Sequence changes in a nanobody modelled against the DjlA N-terminal domain

The starting design was a 124-residue nanobody (VHH) whose three complementarity-determining regions (CDRs) lay against a largely helical surface of the target, the co-chaperone DjlA N-terminal domain-containing protein of Alteromonas macleodii. All structures and binding effects described here were computed, and none was measured.

Target sequence: MLDNDEKQAFNEALLKLMLLIYRIDHKITLAEQDKFDEIKRRMDWQSTINIESYITHASGLVSQYVNEKRPLDLLKAIREDLNYDPKLAIGMAQAMMDIDQSRHEDEEEIMSYLTTKLTIAA

Starting nanobody sequence: DVQLVESGGGLVQPGGSLRLSCAYSGSISSIFRIDWYRQAPGKERELVAGIDLFENLKADSTNYADSVKGRFTISRDSAKNTVYLQMNSLKPEDTAVYYCNARVVEDGEPYNYWGQGTQVTVSS

Folding the sequences together gives this model.
């Protein structure tokens, strides 16, 4: 009940983060699609906008940032929302990046931003 | 730092059951995943089962090696800071040292901590 707006803002930011990682190396795998399906089932989605419709909209936005070579600008835009649960944001980013056991240079930049710019509670 | 202590190993006959415990302590709020691995003599350490520890997602995400699916169940009790591996229908090939591993986010880097292991022996 409390924090519903912050929780939903985090949900949306997490999906954008996952989409960013998914698109940054321009490779699509079944394992990545399975991870999205898992998160859709597990996320406590609080918006009247259907989660599938949100993902479709966010995919377009994320692709624009990637095509313009501005992934850090997207990260800056969602950073405050990700701070609702930094452990989940960083842990999910790691899970996504570890799926094919190789890490693109841009993925390293994303992880470095998350681990240095999010506020991690002790 | 995170500390992990495994317990619950022992000698059991084929078809028997054991429950392993992995008690975690220290900077526990930084742990986002616990995995069980096992290593038989002369073999490489292999993943057995894993569970993530995210408070803001519904239901835990678990995964299992094909060789243990349907026989082993991983679960957690966050009030006790413990992850369990329930092992049913045990076979001689399950004989190994079982280790738990914690994945954490600590000081800007993901990091792994290992326990010392517990021996499981399945023999007539």
């Amino acid at each position: 009940m409390l924090d519903n707006d912050e929780k939903q803002a985090f949900n949306e930011a997490l999906l954008k983060l996952m989409l960013l990682i998914y698109r940054i190396d321009h490779k699509i795998t079944l394992a990545e699609q399975d991870k999205f399906d898992e998160i859709k089932r597990r996320m406590d989605w609080q918006s009247t906008i259907n989660i599938e419709s949100y993902i479709t909209h966010a995919s377009g936005l994320v692709s624009q940032y990637v095509n313009e070579k501005r992934p850090l600008d997207l990260l800056k835009a969602i950073r405050e929302d990700l701070n609702y649960d930094p452990k989940l944001a960083i842990g999910m980013a790691q899970a996504m990046m570890d799926i094919d056991q190789s890490r693109h240079e841009d993925e390293e930049e994303i992880m470095s931003y998350l681990t240095t710019k999010l506020t991690i509670a002790a | 730092d995170v500390q992990l202590v495994e317990s619950g190993g022992g000698l059991v006959q084929p078809g028997g059951s054991l429950r392993l415990s992995c008690a975690y302590s220290g900077s526990i709020s930084s742990i986002f995943r616990i995995d069980w691995y096992r290593q038989a003599p002369g073999k490489e350490r292999e993943l057995v089962a894993g569970i993530d520890l995210f408070e803001n997602l519904k239901a835990d995400s678990t995964n299992y090696a094909d060789s243990v699916k349907g026989r082993f169940t991983i679960s957690r009790d966050s009030a006790k800071n413990t992850v369990y591996l329930q092992m049913n229908s045990l076979k001689p090939e399950d004989t190994a040292v079982y280790y738990c591993n914690a994945r954490v986010v600590e000081d800007g880097e993901p990091y792994n901590y290992w326990g010392q292991g517990t021996q499981v022996t399945v023999s007539s």

Residues were numbered sequentially along each chain, not by an antibody convention. In CDR2, binder Phe54 and Leu57 rested on target Leu88, while binder Asp52, Glu55 and Asn56 made polar contacts with target Arg42, Lys87 and Asp85, respectively. CDR1 gathered around target Lys87. In CDR3, binder Arg103 formed a salt bridge with target Asp98, and binder Val105 and Pro110 touched the same helix. This design served as the first lead, and each new design was built from and compared with the current lead.

Design 1. Leu53Glu+Asn56Leu altered CDR2, where Leu53 had grazed target Lys87 and Asn56 had hydrogen-bonded to target Asp85. The pair was predicted to be deleterious. Glu53 found no lasting partner, and Leu56 lay against target Phe10, Tyr84, Asp85 and Leu88. The added nonpolar contact may not have repaid the lost hydrogen bond, although the two changes were not separated.

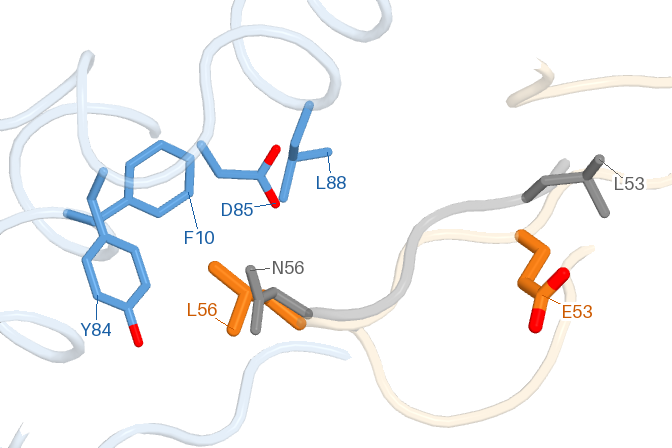
Leu53Glu+Asn56Leu, with old side chains in gray, new ones in orange, and target Phe10, Tyr84, Asp85 and Leu88 in blue. Each close-up shows one of several predicted models, with close polar atoms joined by dashes; only those that persist from model to model count as bonds in the text.

Design 2. Ser29Trp+Phe54Val replaced a CDR1 serine that hydrogen-bonded to target Lys87 and Ala122, and a CDR2 ring that covered target Leu88, Gly91 and Met92. The design was far inferior by the score and could not be placed reliably on the target. Valine may have been too short to cover the patch, or tryptophan too large for the serine's site.

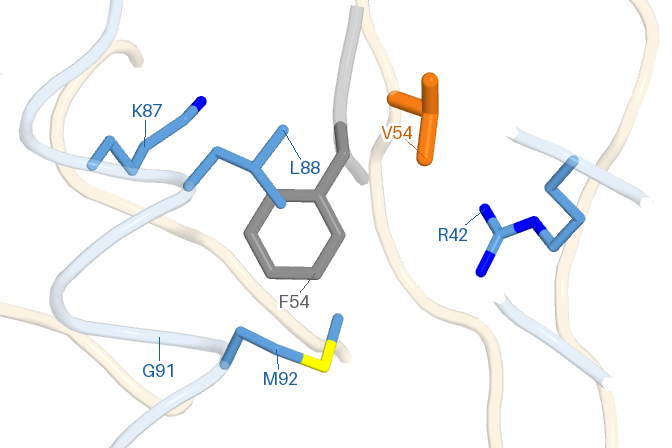
Phe54Val overlaid on the earlier design's pose, with target Arg42, Lys87, Leu88, Gly91 and Met92.

Design 3. Phe54Trp+Val105Ile enlarged both the CDR2 ring on target Leu88, Gly91 and Met92 and the CDR3 side chain on target Ile90. The result was inferior by the score. Both new residues reached target Lys87 and kept their other partners, except that Trp54 lost target Met92. The larger ring possibly fitted the helix less well, but Ile105 could also have contributed.

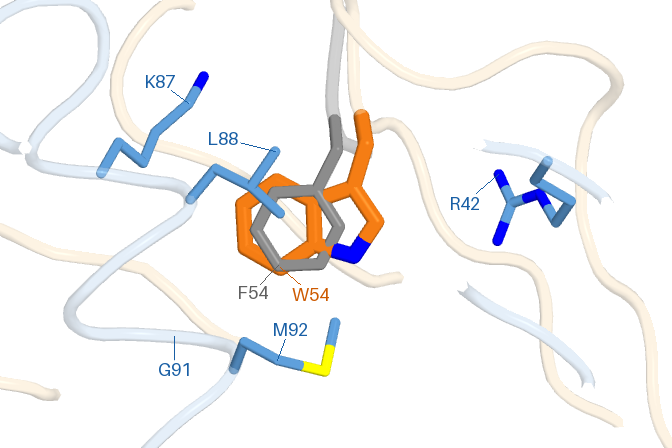
Phe54Trp beside target Arg42, Lys87, Leu88, Gly91 and Met92.

Design 4. Lys58Trp changed a CDR2 residue that lay against target Arg42 and Asp44 and hydrogen-bonded to that arginine through its backbone. The change was predicted to be strongly deleterious, and no dependable binding mode emerged. A flexible, positive side chain probably suited the neighbouring aspartate, whereas a rigid indole may have disturbed the backbone pairing.

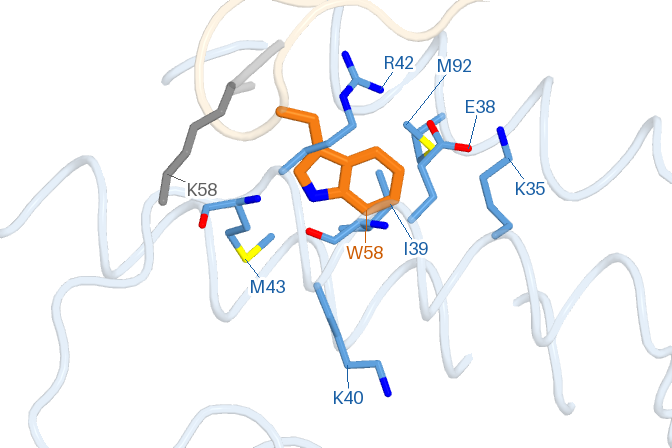
Lys58Trp superimposed on the earlier design's pose, near target Glu38, Ile39, Arg42 and Met43.

Design 5. Pro110Leu replaced a CDR3 proline that touched target Gln94. This design was superior by the score and became the current lead. Leu110 contacted target Met111 instead, and binder Leu57 gained a contact with target Ile39. The longer aliphatic side chain plausibly buried nonpolar surface that proline could not reach.

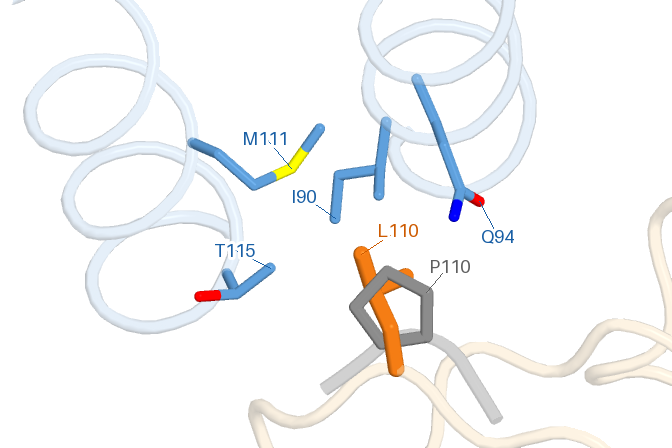
Pro110Leu with target Ile90, Gln94, Met111 and Thr115.

Design 6. Phe54Gly+Leu110Ile removed the CDR2 ring, which now rested on target Leu88 and Gly91, and reshaped the CDR3 side chain on target Met111. A strongly deleterious effect was predicted, and the complex was too uncertain for contacts to be assigned. Loss of the ring seemed the likelier cause, since glycine offers no side chain for packing and loosens a loop.

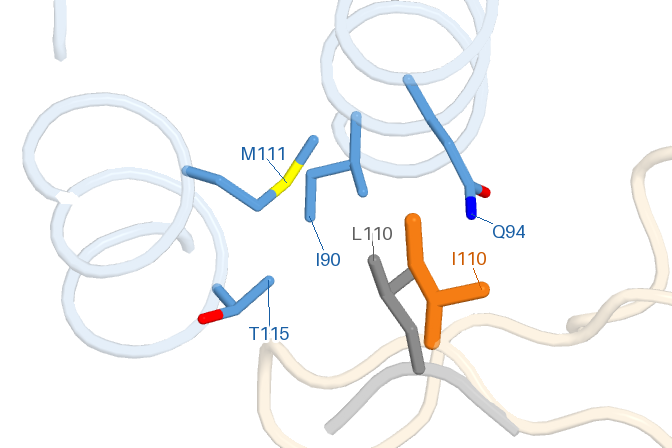
Leu110Ile laid onto the earlier design's pose, with target Ile90, Gln94, Met111 and Thr115.

Design 7. Asp52Ile+Phe54Gly altered two CDR2 residues. Asp52 had formed a salt bridge with target Arg42 while lying near the like charge of target Glu38, and Phe54 had covered target Leu88 and Gly91. By the score, the design was far inferior. Its position on the target was unresolved, perhaps because one loop had lost both a charge pair and a nonpolar anchor.

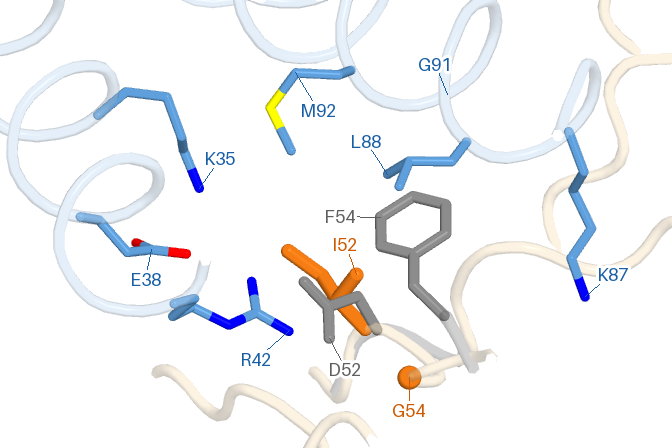
Asp52Ile+Phe54Gly overlaid on the earlier design's pose, near target Glu38, Arg42, Leu88 and Gly91.

Design 8. Asn56Val exchanged the CDR2 amide that hydrogen-bonded to target Asp85. This single change was predicted to be strongly deleterious and left the binding mode in doubt. A valine side chain cannot donate a hydrogen bond, and its branching near the backbone may also have strained the loop.

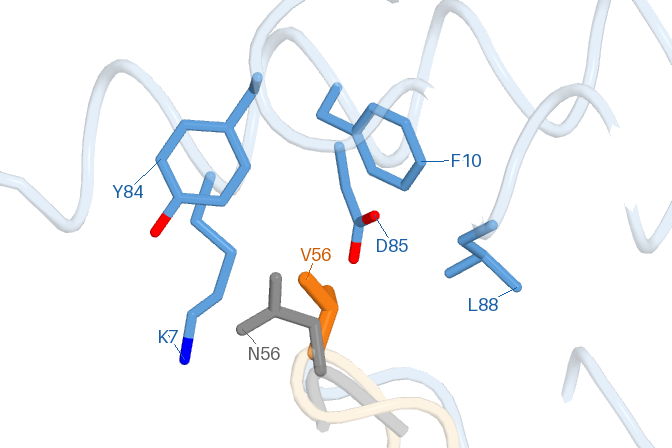
Asn56Val with target Lys7, Phe10, Tyr84, Asp85 and Leu88.

Design 9. Asp52Ile+Asn56Val put aliphatic residues in place of the CDR2 partners of target Arg42 and Asp85. The combination was far inferior by the score, with no trustworthy placement. Asn56Val alone had behaved similarly, so the result suggested only that Ile52 did not rescue it.

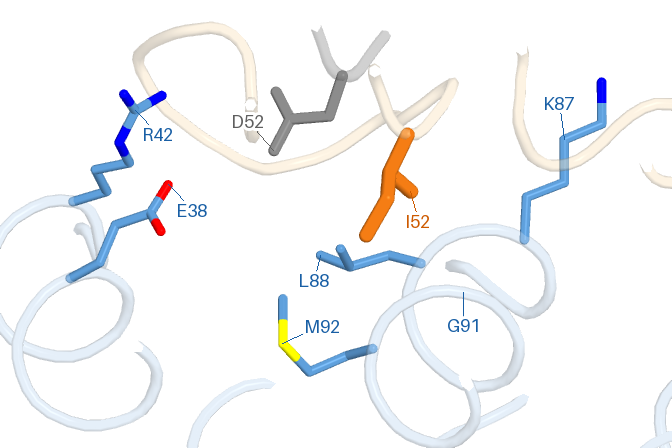
Asp52Ile among target Glu38, Arg42, Leu88, Gly91 and Met92.

Design 10. Asp52Ile+Glu106Arg changed the salt-bridge partner of target Arg42 and a CDR3 glutamate that had no persistent target contact. The changes were predicted to be strongly deleterious, and the interface could not be defined. The missing salt bridge was the more direct explanation, though an effect of the charge reversal was not excluded.

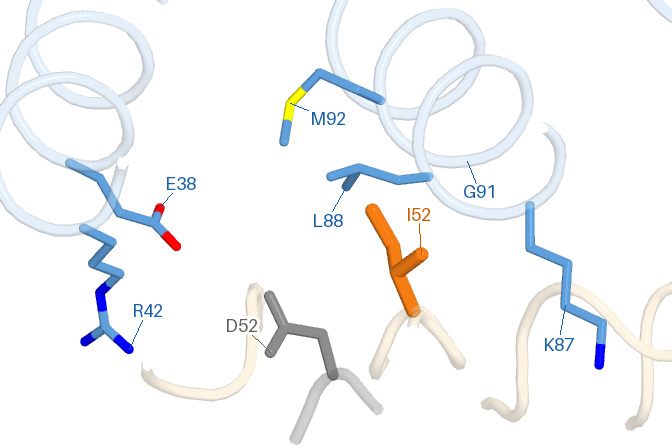
Asp52Ile shown with target Glu38, Arg42, Lys87 and Leu88.

Design 11. Phe54Gly+Asn56Val replaced the ring on target Leu88 and Gly91 together with the amide bonded to target Asp85. The score placed this design as far inferior to the current lead. No reliable complex was obtained, as with Val56 alone, so any further cost of Gly54 could not be judged.

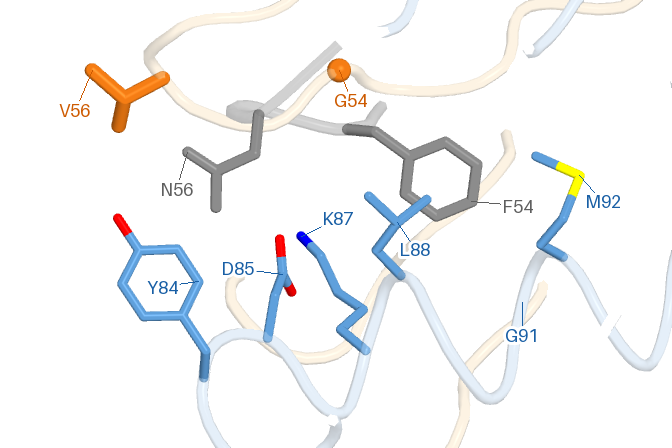
Phe54Gly+Asn56Val superimposed on the earlier design's pose, near target Tyr84, Asp85, Leu88 and Gly91.

Design 12. Phe54His+Leu110Ile changed the CDR2 contact with target Leu88 and Gly91 and the CDR3 contact with target Met111. The predicted effect was strongly deleterious. His54 retained only target Leu88, while Ile110 touched target Met111 and Thr115. Binder Phe32 and Asn56 gained packing against target Ile90 and Asp85, respectively, but binder Asp52 parted from target Arg42 and Glu38, and binder Leu53 lost a backbone hydrogen bond to target Lys87. The smaller, more polar ring may have unseated CDR2.

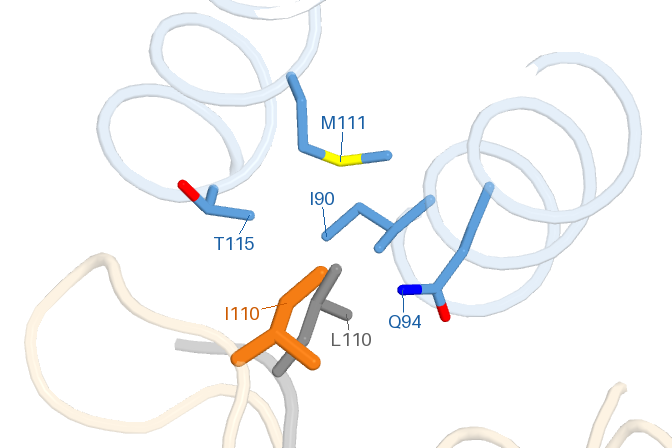
Leu110Ile beside target Ile90, Gln94, Met111 and Thr115.

Design 13. Leu110Ile+Tyr111Arg altered adjacent CDR3 residues, of which the first touched target Met111 and the second had no stable target contact. The pair was predicted to be beneficial and was carried forward. Ile110 spanned target Ile90, Gln94 and Met111, whereas binder Arg111 still had no steady partner. Broader packing was a plausible cause, but the arginine may have helped indirectly. The acceptance of Ile110 here also pointed to position 54 as the problem in designs 6 and 12.

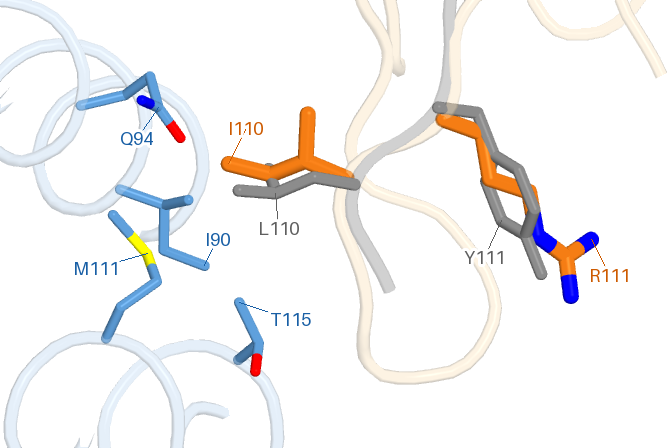
Leu110Ile+Tyr111Arg with target Ile90, Gln94, Met111 and Thr115.

Design 14. Asp52Ile, now on its own, replaced the aspartate that paired with target Arg42 near target Glu38. The design was far inferior by the score. Ile52 settled on target Leu88, Gly91 and Met92, binder Phe54 lost target Gly91, and binder Leu53 and Glu55 lost their polar links to target Lys87. Binder Phe32 and Asn56 gained some packing. The salt bridge apparently outweighed the nearby repulsion, and isoleucine may have competed with the ring for the same patch.

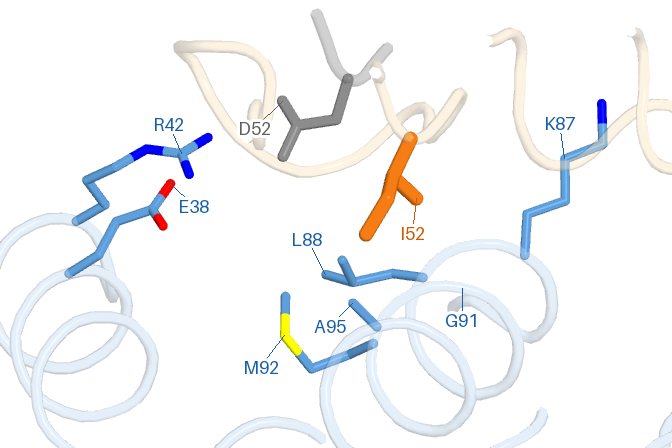
Asp52Ile near target Glu38, Arg42, Leu88, Gly91, Met92 and Ala95.

Design 15. Ile31Leu+Leu53Ile exchanged isomers in CDR1 and CDR2, at residues whose backbones both hydrogen-bonded to target Lys87. The design proved superior by the score and became the current lead. Both bonds persisted, binder Arg103 gained a hydrogen bond to target Gln94, and binder Ser29 lost its backbone bond to target Lys87. These contacts did not clearly explain the gain, and neither change could be credited alone.

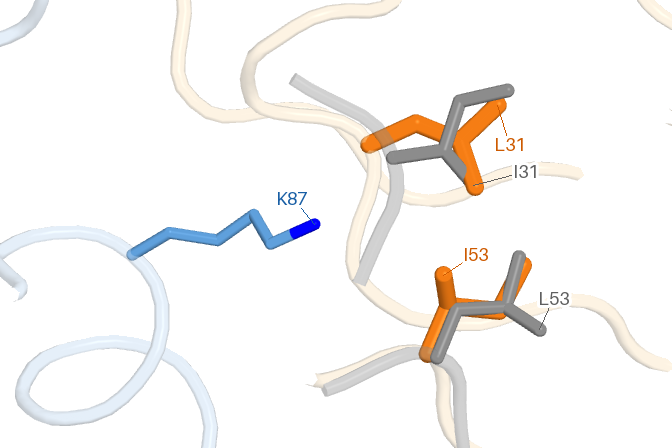
Ile31Leu+Leu53Ile beside target Lys87.

Design 16. Asn56Val+Glu106Arg replaced the hydrogen-bond partner of target Asp85 and the CDR3 glutamate that lacked a steady contact. Together they were predicted to be strongly deleterious. Val56 lay against target Asp85 and Leu88, Arg106 made no lasting contact, and binder Leu57 lost target Ile39. In keeping with design 8, covering a carboxylate without hydrogen-bonding to it was probably costly.

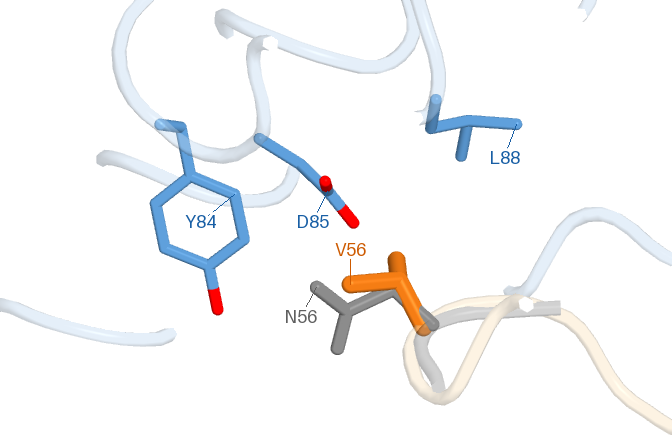
Asn56Val with target Tyr84, Asp85 and Leu88.

Design 17. Asp52Ile+Asn56Val replaced the polar partners of target Arg42 and Asp85, this time in the lead from design 15. It was far inferior by the score and gave no dependable placement. The changes adopted since design 9 apparently could not compensate for losing these two contacts.

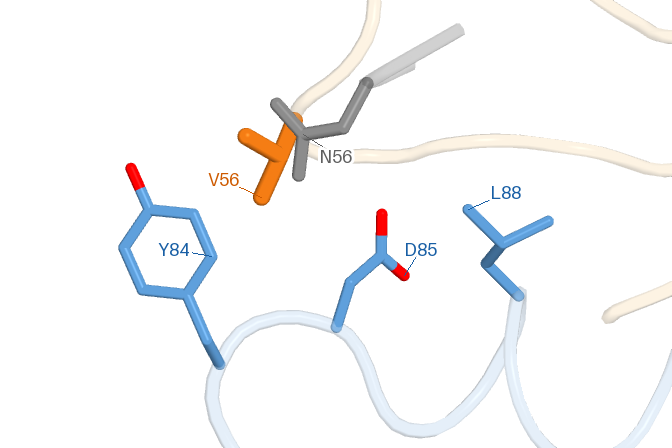
Asn56Val next to target Tyr84, Asp85 and Leu88.

The best design overall was design 15, which carried Ile31Leu+Leu53Ile+Pro110Ile+Tyr111Arg relative to the start. It was far superior to the starting design by the score, and its interface was predicted with confidence.

Final nanobody sequence: DVQLVESGGGLVQPGGSLRLSCAYSGSISSLFRIDWYRQAPGKERELVAGIDIFENLKADSTNYADSVKGRFTISRDSAKNTVYLQMNSLKPEDTAVYYCNARVVEDGEIRNYWGQGTQVTVSS

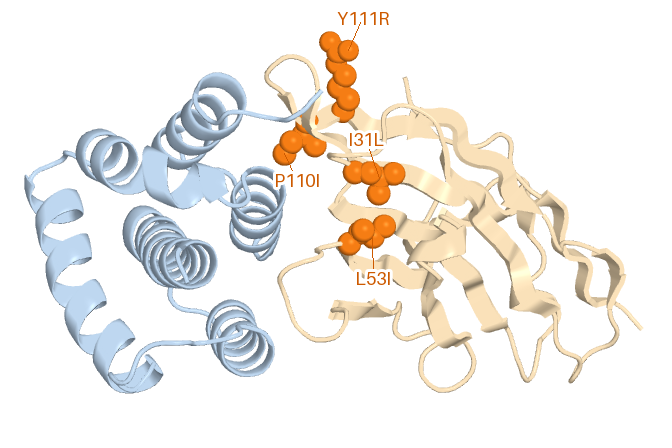
The final complex, with the target in pale blue, the binder in pale orange, and side chains that differ from the start as orange spheres.

The predictions favored a binder that preserved the mixed chemistry of CDR2: aspartate at 52 for target Arg42, asparagine at 56 for target Asp85, and lysine at 58 beside target Arg42 and Asp44. Single changes supported each of these. Phenylalanine also appeared preferred at binder position 54, over target Leu88 and Gly91, although it was only ever changed alongside another residue. In CDR3, the predictions favored leucine or isoleucine at 110, reaching target Met111, with isoleucine accompanied by binder Arg111. Binder Leu31 and Ile53 were favored as a pair, their backbones holding target Lys87. The salt bridges from binder Glu55 and Arg103 to target Lys87 and Asp98 were retained but never probed. The changes to avoid, by these predictions, were aliphatic residues at binder positions 52 and 56, even where they added packing, tryptophan at 58, and smaller, more polar or bulkier substitutes for the ring at 54.